Designing a Minibinder for the MmcQ-like Protein of Caulobacter mirabilis

The target is the MmcQ-like protein from Caulobacter mirabilis, and the binder is a minibinder of 64 residues.

Target sequence: MTNSARSPRVVMVRSDPSGSRLEPRNEGPPMTHADIRALALSLPEAEELPHFDRPSFRVRGKIFITLPPSKDGRDLVVLKLPPIVKESLQQTDPDAIVSLGAWEKPGSGWTQLDIGRMDSETLADLVRLAWRQVAPKRLIAGRANDRDL

Starting binder sequence: MSDEDETLEDEAFLLLVYLEDEPAERRARFAGAHIRQMIRLGASPRRPRRFYRAFERAVRRARQ

The structures described here are computed, and so is every verdict on whether a change strengthens, weakens or preserves binding; nothing was measured.

The first design combines L16V and H34Q. The modelled interaction gets weaker, and the starting binder stays the current lead. In that lead, L16 on helix 1 packs against the target's W103 and also hydrogen-bonds to it through its own backbone, while H34 on helix 2 only grazes the target's F52. The variant's placement on the target is not predicted reliably, so its new contacts cannot be read. Valine has less greasy surface than leucine to offer W103, which may contribute, but the two replacements are not separated.

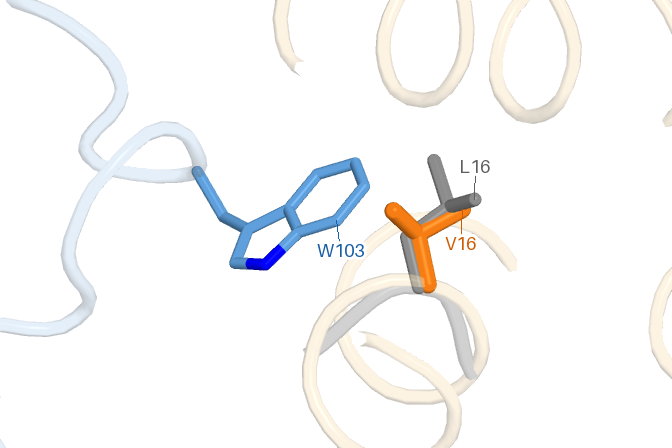
L16V beside the target's W103, with the old side chain in gray, the new one in orange and the target in blue. Here and below, any dashes link polar atoms that lie close in one sampled model; a bond that most other predictions lack is treated as absent in the text.

The next design carries E6Q + E11I, both on helix 1. It is the weaker of the two in the model, so the lead is unchanged. E6 forms a salt bridge with the target's K80. E11 forms another with R58, packs on H51 and I63, and hydrogen-bonds to H51 through its backbone. Glutamine and isoleucine are both uncharged, so a plausible reason is the loss of two negative charges facing basic target residues. No dependable pose is available to check this.

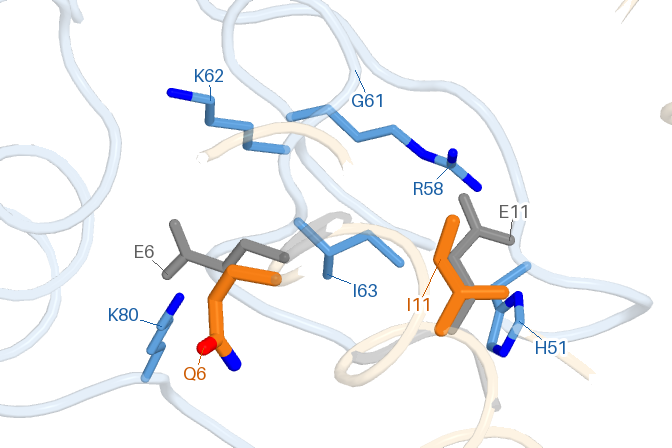
E6Q and E11I, shown with the target's H51, R58, G61, K62, I63 and K80.

E11M + E20M again removes two acids, one on helix 1 and one in the loop that follows it. The modelled interaction weakens, and the starting binder remains the lead. E11 has the contacts just described; E20 uses its side chain to hydrogen-bond to the backbone of the target's A102 and lies against W103. Methionine can offer greasy contact but neither charge nor a comparable hydrogen bond, which probably counts against it at both sites. Here too the variant's pose is uncertain.

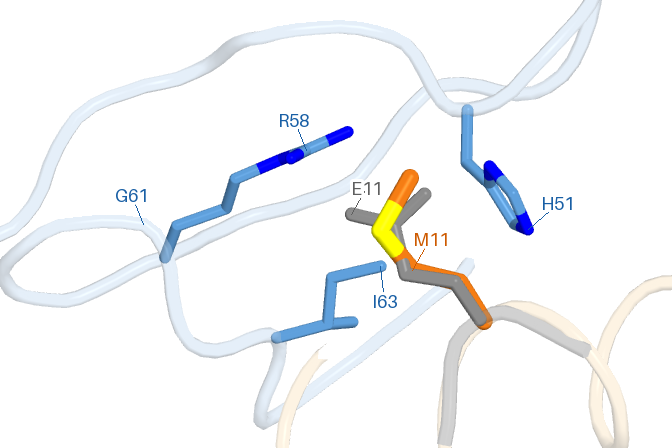
E11M near the target's H51, R58, G61 and I63.

In Y18A + L41R, a large aromatic residue on helix 1 becomes small, and a greasy residue on helix 2 becomes positively charged. The modelled interaction gets much stronger, and this design becomes the current lead. Y18 had hydrogen-bonded to the target's D53 and packed on R54. A18 gives up that hydrogen bond but touches F52 and R54, and the neighboring L19 now packs on F52. L41 had no lasting contact, and R41 makes only a slight one with L49. Perhaps a small side chain simply suits the surface at position 18 better than a bulky one, though the gain belongs to the pair.

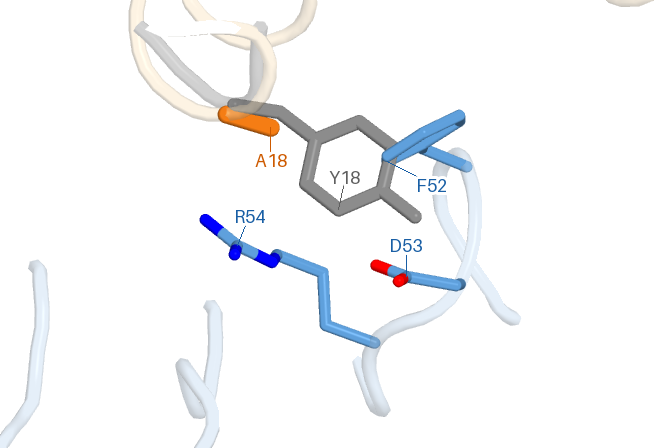
Y18A with the target's F52, D53 and R54.

A18Y + F30Y restores the tyrosine at position 18 and adds a hydroxyl to the phenylalanine at position 30 on helix 2. The result is a much weaker modelled interaction, so A18 and F30 are kept. On paper the contacts look richer: Y18 packs on the target's H51, R54 and T66 and hydrogen-bonds to T66, while Y30 still packs on F52 as F30 did. The contacts therefore do not explain the drop. They do show that a longer list of contacts need not mean stronger predicted binding.

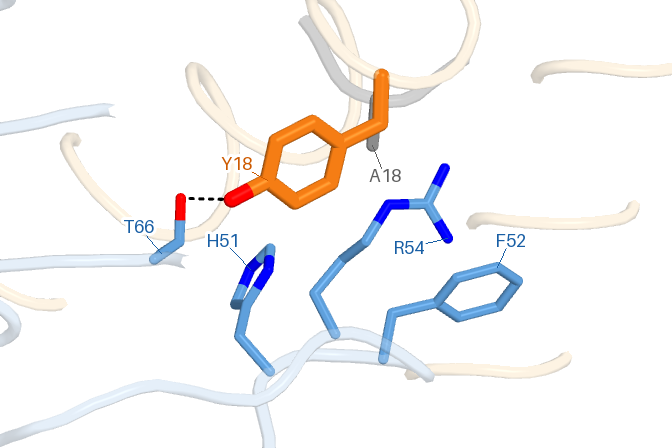
A18Y with the target's H51, F52, R54 and T66.

F13L + L16A trims two greasy side chains on helix 1. The modelled interaction becomes much weaker, and the lead stands. F13 packs on the target's L100, W103 and W110, whereas L13 reaches only W110. A16 keeps both the backbone hydrogen bond and some packing on W103, but R27 on helix 2 loses its own contact with that tryptophan. Less greasy surface against the target's aromatic residues is a reasonable explanation, without saying which replacement matters more.

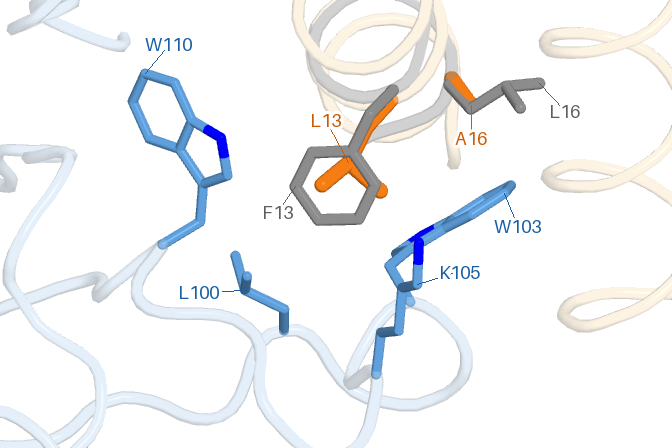
F13L and L16A with the target's L100, W103, K105 and W110.

E11K + F13Y swaps an acid for a base and adds a hydroxyl to an aromatic ring, both on helix 1. Modelled binding falls sharply, and the lead is retained. Y13 keeps F13's contacts with L100, W103 and W110, and adds packing on K105 and a hydrogen bond to the backbone of W103. K11 keeps its backbone hydrogen bond to H51, but its positive charge now lies close to the target's R58, where E11 had a salt bridge. Repulsion between like charges is the likeliest culprit, although F13Y is not cleared.

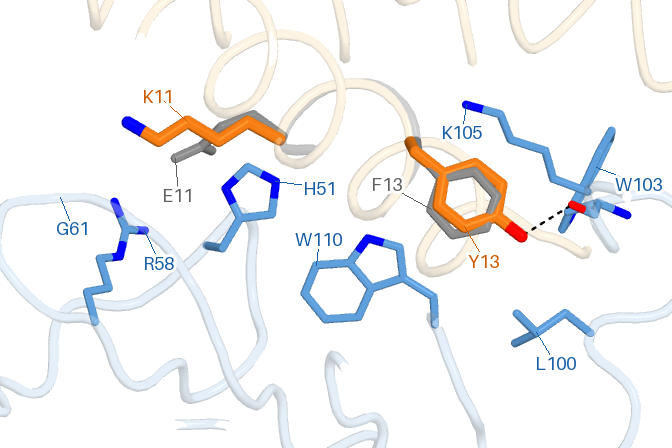
E11K and F13Y with the target's H51, R58, G61, L100, W103, K105 and W110.

F13L + H34Y brings back the leucine at position 13, now with a tyrosine on helix 2. The modelled interaction gets stronger, and this design becomes the current lead. L13 packs on the target's W103 and W110, giving up L100. H34 had hardly met H51, while Y34 packs on both H51 and F52. An aromatic side chain facing aromatic target residues is a sensible source of the gain, though the pair was tested together. The result also shows that F13L need not be harmful, which casts more suspicion on L16A in the earlier pairing.

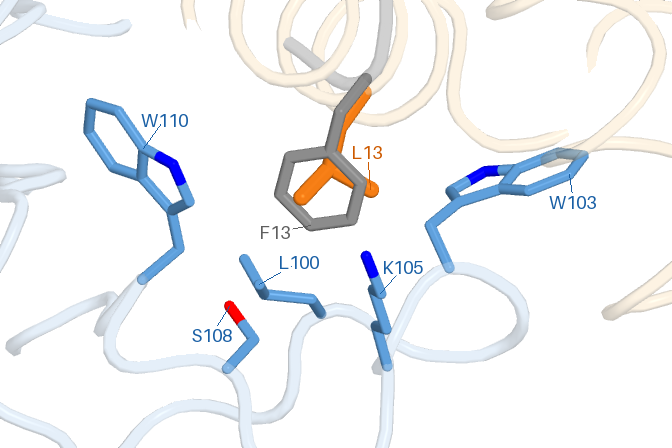
F13L with the target's L100, W103, K105 and S108.

L16A + L19N changes two leucines on helix 1. The modelled interaction weakens, so both leucines stay. A16 still packs on W103 and keeps its backbone hydrogen bond, while N19 scarcely meets F52, on which L19 had packed. Q37 and R41 gain side-chain hydrogen bonds to the backbones of the target's F52 and P50, but E9 loses a salt bridge with K105 and E20 loses a backbone hydrogen bond to W103. The lost charge pair and reduced greasy contact may outweigh the gains.

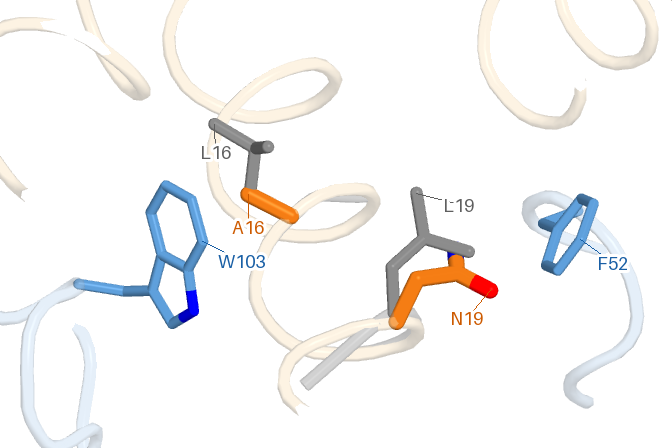
L16A and L19N with the target's F52 and W103.

L15F + L19N keeps the asparagine but pairs it with a larger, aromatic side chain at position 15, also on helix 1. Predicted binding is much weaker, and the lead does not move. Both F15 and N19 pack on the target's F52, just as the leucines did. The visible losses are A18's contact with F52 and E20's backbone hydrogen bond to W103. These seem modest beside so large a drop, and the contacts do not fully account for it.

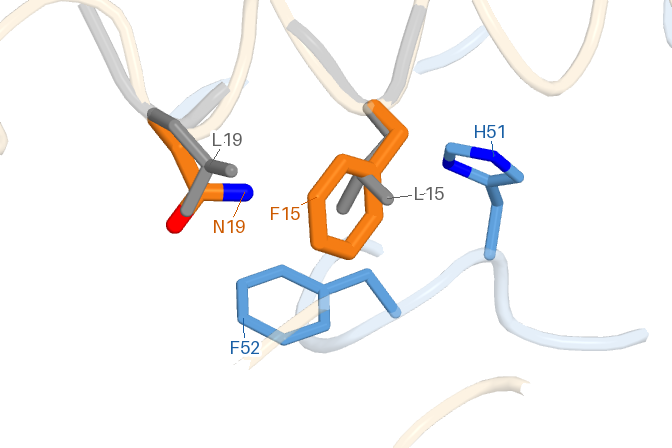
L15F and L19N with the target's H51 and F52.

L16A + E20D pairs the alanine on helix 1 with a shorter acid in the loop. The modelled interaction gets much weaker, leaving the lead in place. E20 had a salt bridge with the target's K71 and a backbone hydrogen bond to W103; D20 loses the salt bridge but hydrogen-bonds to W103 and packs on it. A16 retains its contacts with W103. Alanine's smaller greasy surface is again a possible reason, but this pair alone cannot separate it from the lost salt bridge.

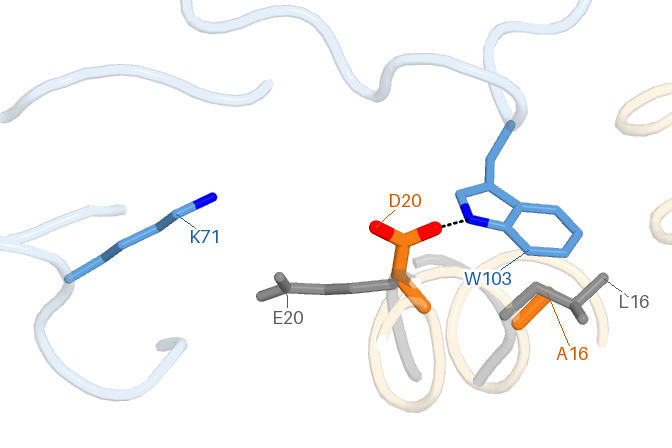
L16A and E20D with the target's K71 and W103.

L19N + E20D joins two replacements that have each appeared with other partners. This time the modelled interaction gets stronger, and the design becomes the current lead. N19 packs on F52, and D20 trades the salt bridge with K71 for a hydrogen bond and packing on W103. Q37 now packs on F52 and hydrogen-bonds to its backbone, and R41 hydrogen-bonds to the backbone of P50. Added polar contacts may help, but similar ones from Q37 and R41 did not rescue L16A + L19N. Since L19N and E20D are tolerated together, L16A looks the likelier fault in their earlier pairings with it.

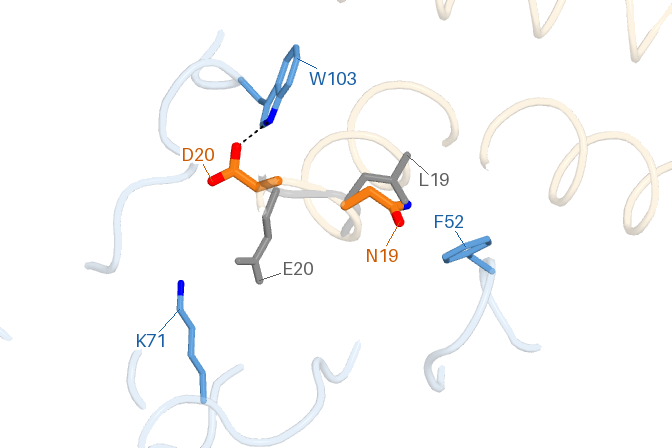
L19N and E20D with the target's F52, K71 and W103.

D10E + F30M lengthens an acid on helix 1 and replaces an aromatic residue on helix 2. Modelled binding becomes much weaker, and D10 and F30 remain. E10 keeps the salt bridge with the target's K80 and the packing on W110, but not D10's hydrogen bond to W110. M30 still packs on F52, though without an aromatic ring. Losing that hydrogen bond is one plausible cause; the effect of F30M cannot be separated from it.

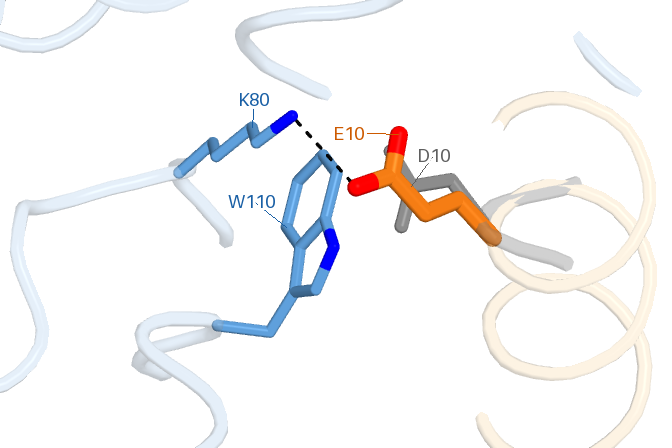
D10E with the target's K80 and W110.

E11D + L16P shortens an acid and places a proline within helix 1. The modelled interaction gets much weaker, and the lead is unchanged. E11 provides the salt bridge with R58 and contacts with H51; L16 provides packing and a backbone hydrogen bond at W103. Proline generally disrupts the middle of a helix, which is reason enough to expect trouble. The variant has no trustworthy pose, so the effect of the shorter acid stays unknown.

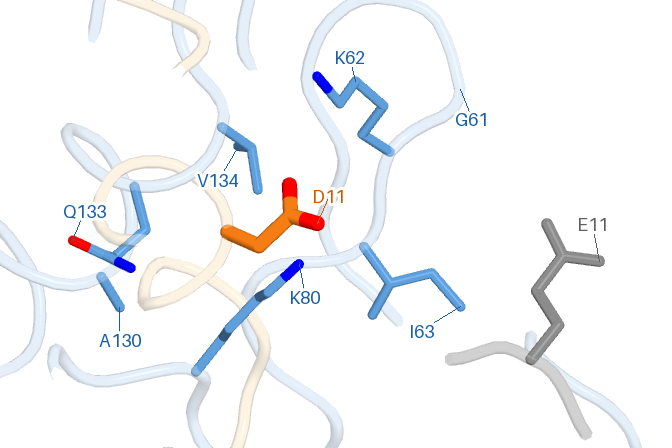
E11D, laid onto the earlier design's pose, near the target's G61, K62, I63, K80, A130, Q133 and V134.

E6W + L15I puts a large aromatic residue in place of an acid and changes the shape of a greasy one, both on helix 1. The modelled interaction is much weaker, so neither is adopted. W6 finds no lasting contact with the target, and the salt bridge from E6 to K80 is gone. I15 packs on H51 rather than on F52, where L15 sat. The lost charge pair is a likely contributor, with the shift at position 15 a possible second.

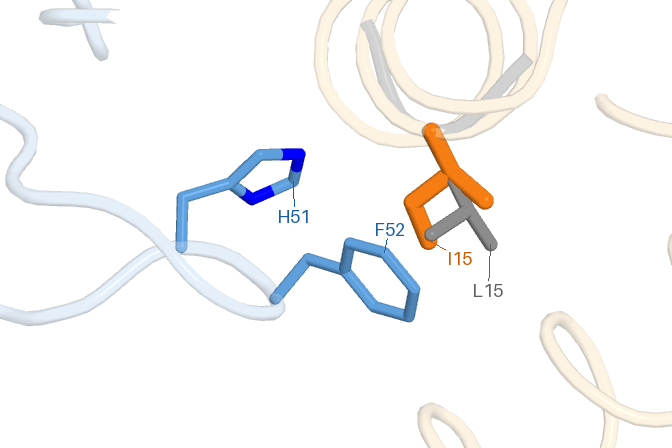
L15I with the target's H51 and F52.

L16I + R27K makes two conservative-looking replacements, one on helix 1 and one on helix 2. Even so, modelled binding drops sharply, and the lead holds. Both L16 and R27 pack on the target's W103. Isoleucine is as greasy as leucine and lysine keeps arginine's positive charge, so shape may matter here more than general character. With no reliable pose for the variant, that remains a guess.

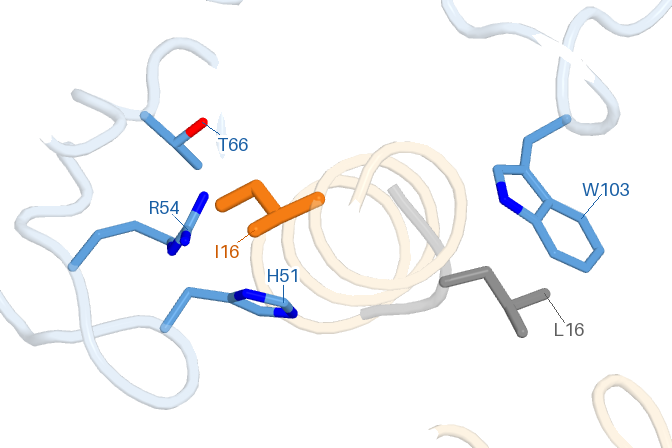
L16I, laid onto the earlier design's pose, with the target's H51, R54, T66 and W103.

L13I + R41V changes a leucine on helix 1 and an arginine on helix 2. The modelled interaction gets much weaker, and the lead is kept. L13 packs on the target's W103 and W110. R41 packs on L49 and hydrogen-bonds to the backbone of P50, despite lying near the like-charged R58. Valine cannot form that side-chain hydrogen bond, which may be part of the loss, but the pose is uncertain and L13I may share the blame.

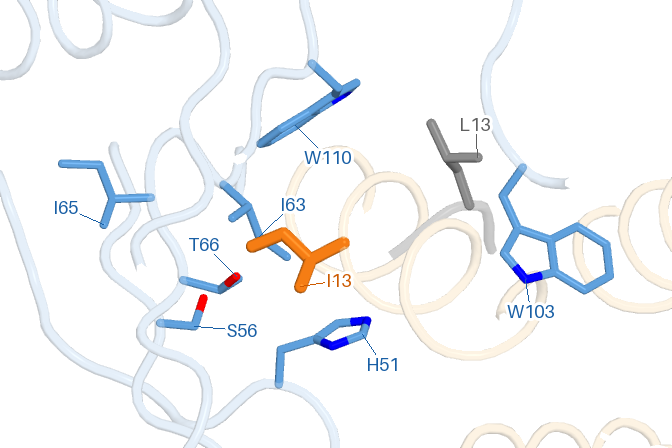
L13I, laid onto the earlier design's pose, with the target's H51, S56, I63, I65, T66, W103 and W110.

The best design overall is therefore the one that arose from L19N + E20D. It carries F13L, Y18A, L19N, E20D, H34Y and L41R relative to the starting binder, its interface is predicted with confidence, and its modelled interaction is much stronger than the starting one.

Final binder sequence: MSDEDETLEDEALLLLVANDDEPAERRARFAGAYIRQMIRRGASPRRPRRFYRAFERAVRRARQ

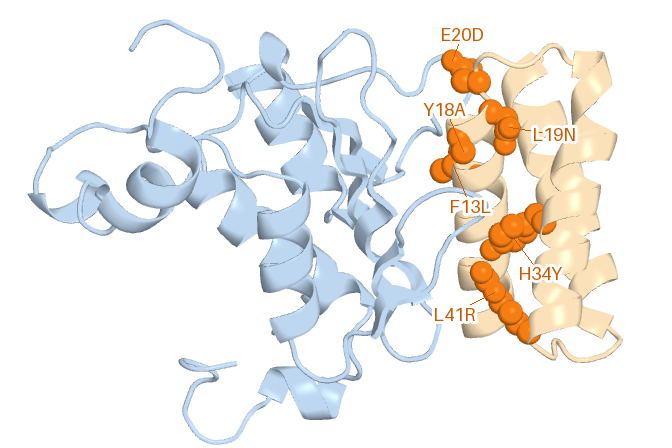
The whole final complex, with the target in pale blue, the binder in pale orange and the side chains that differ from the start as orange spheres.

What the predictions favor is a helix 1 that meets the target with both acids and greasy side chains. D3, E6, E9, D10 and E11 pair with the target's basic K62, K80, K105 and R58. Replacing E6 or E11 never helped in any pairing tried, nor did lengthening D10, so negative charge is best kept here and positive charge avoided at position 11. D3 and E9 were not varied.

Around W103 and W110, leucine is favored at positions 13 and 16. Valine, alanine, proline and isoleucine at 16 all came with weaker predicted binding, and alanine is the most suspect because its partners did well elsewhere. L14 and V17 also pack in this region but were not tested. R27 lies against W103 too, and its one replacement, by lysine, came in a failed pair.

Near H51 and F52, the predictions favor leucine at 15, phenylalanine at 30 and tyrosine at 34. Position 18 appears to want a small side chain, since the design improved when tyrosine left and worsened when it returned, each time alongside another change. Asparagine at 19 and aspartate at 20 work as a pair, and Q37 and R41 add side-chain hydrogen bonds to the target's backbone. Since nearly every lesson rests on paired replacements, testing them singly would be the best way to sharpen it.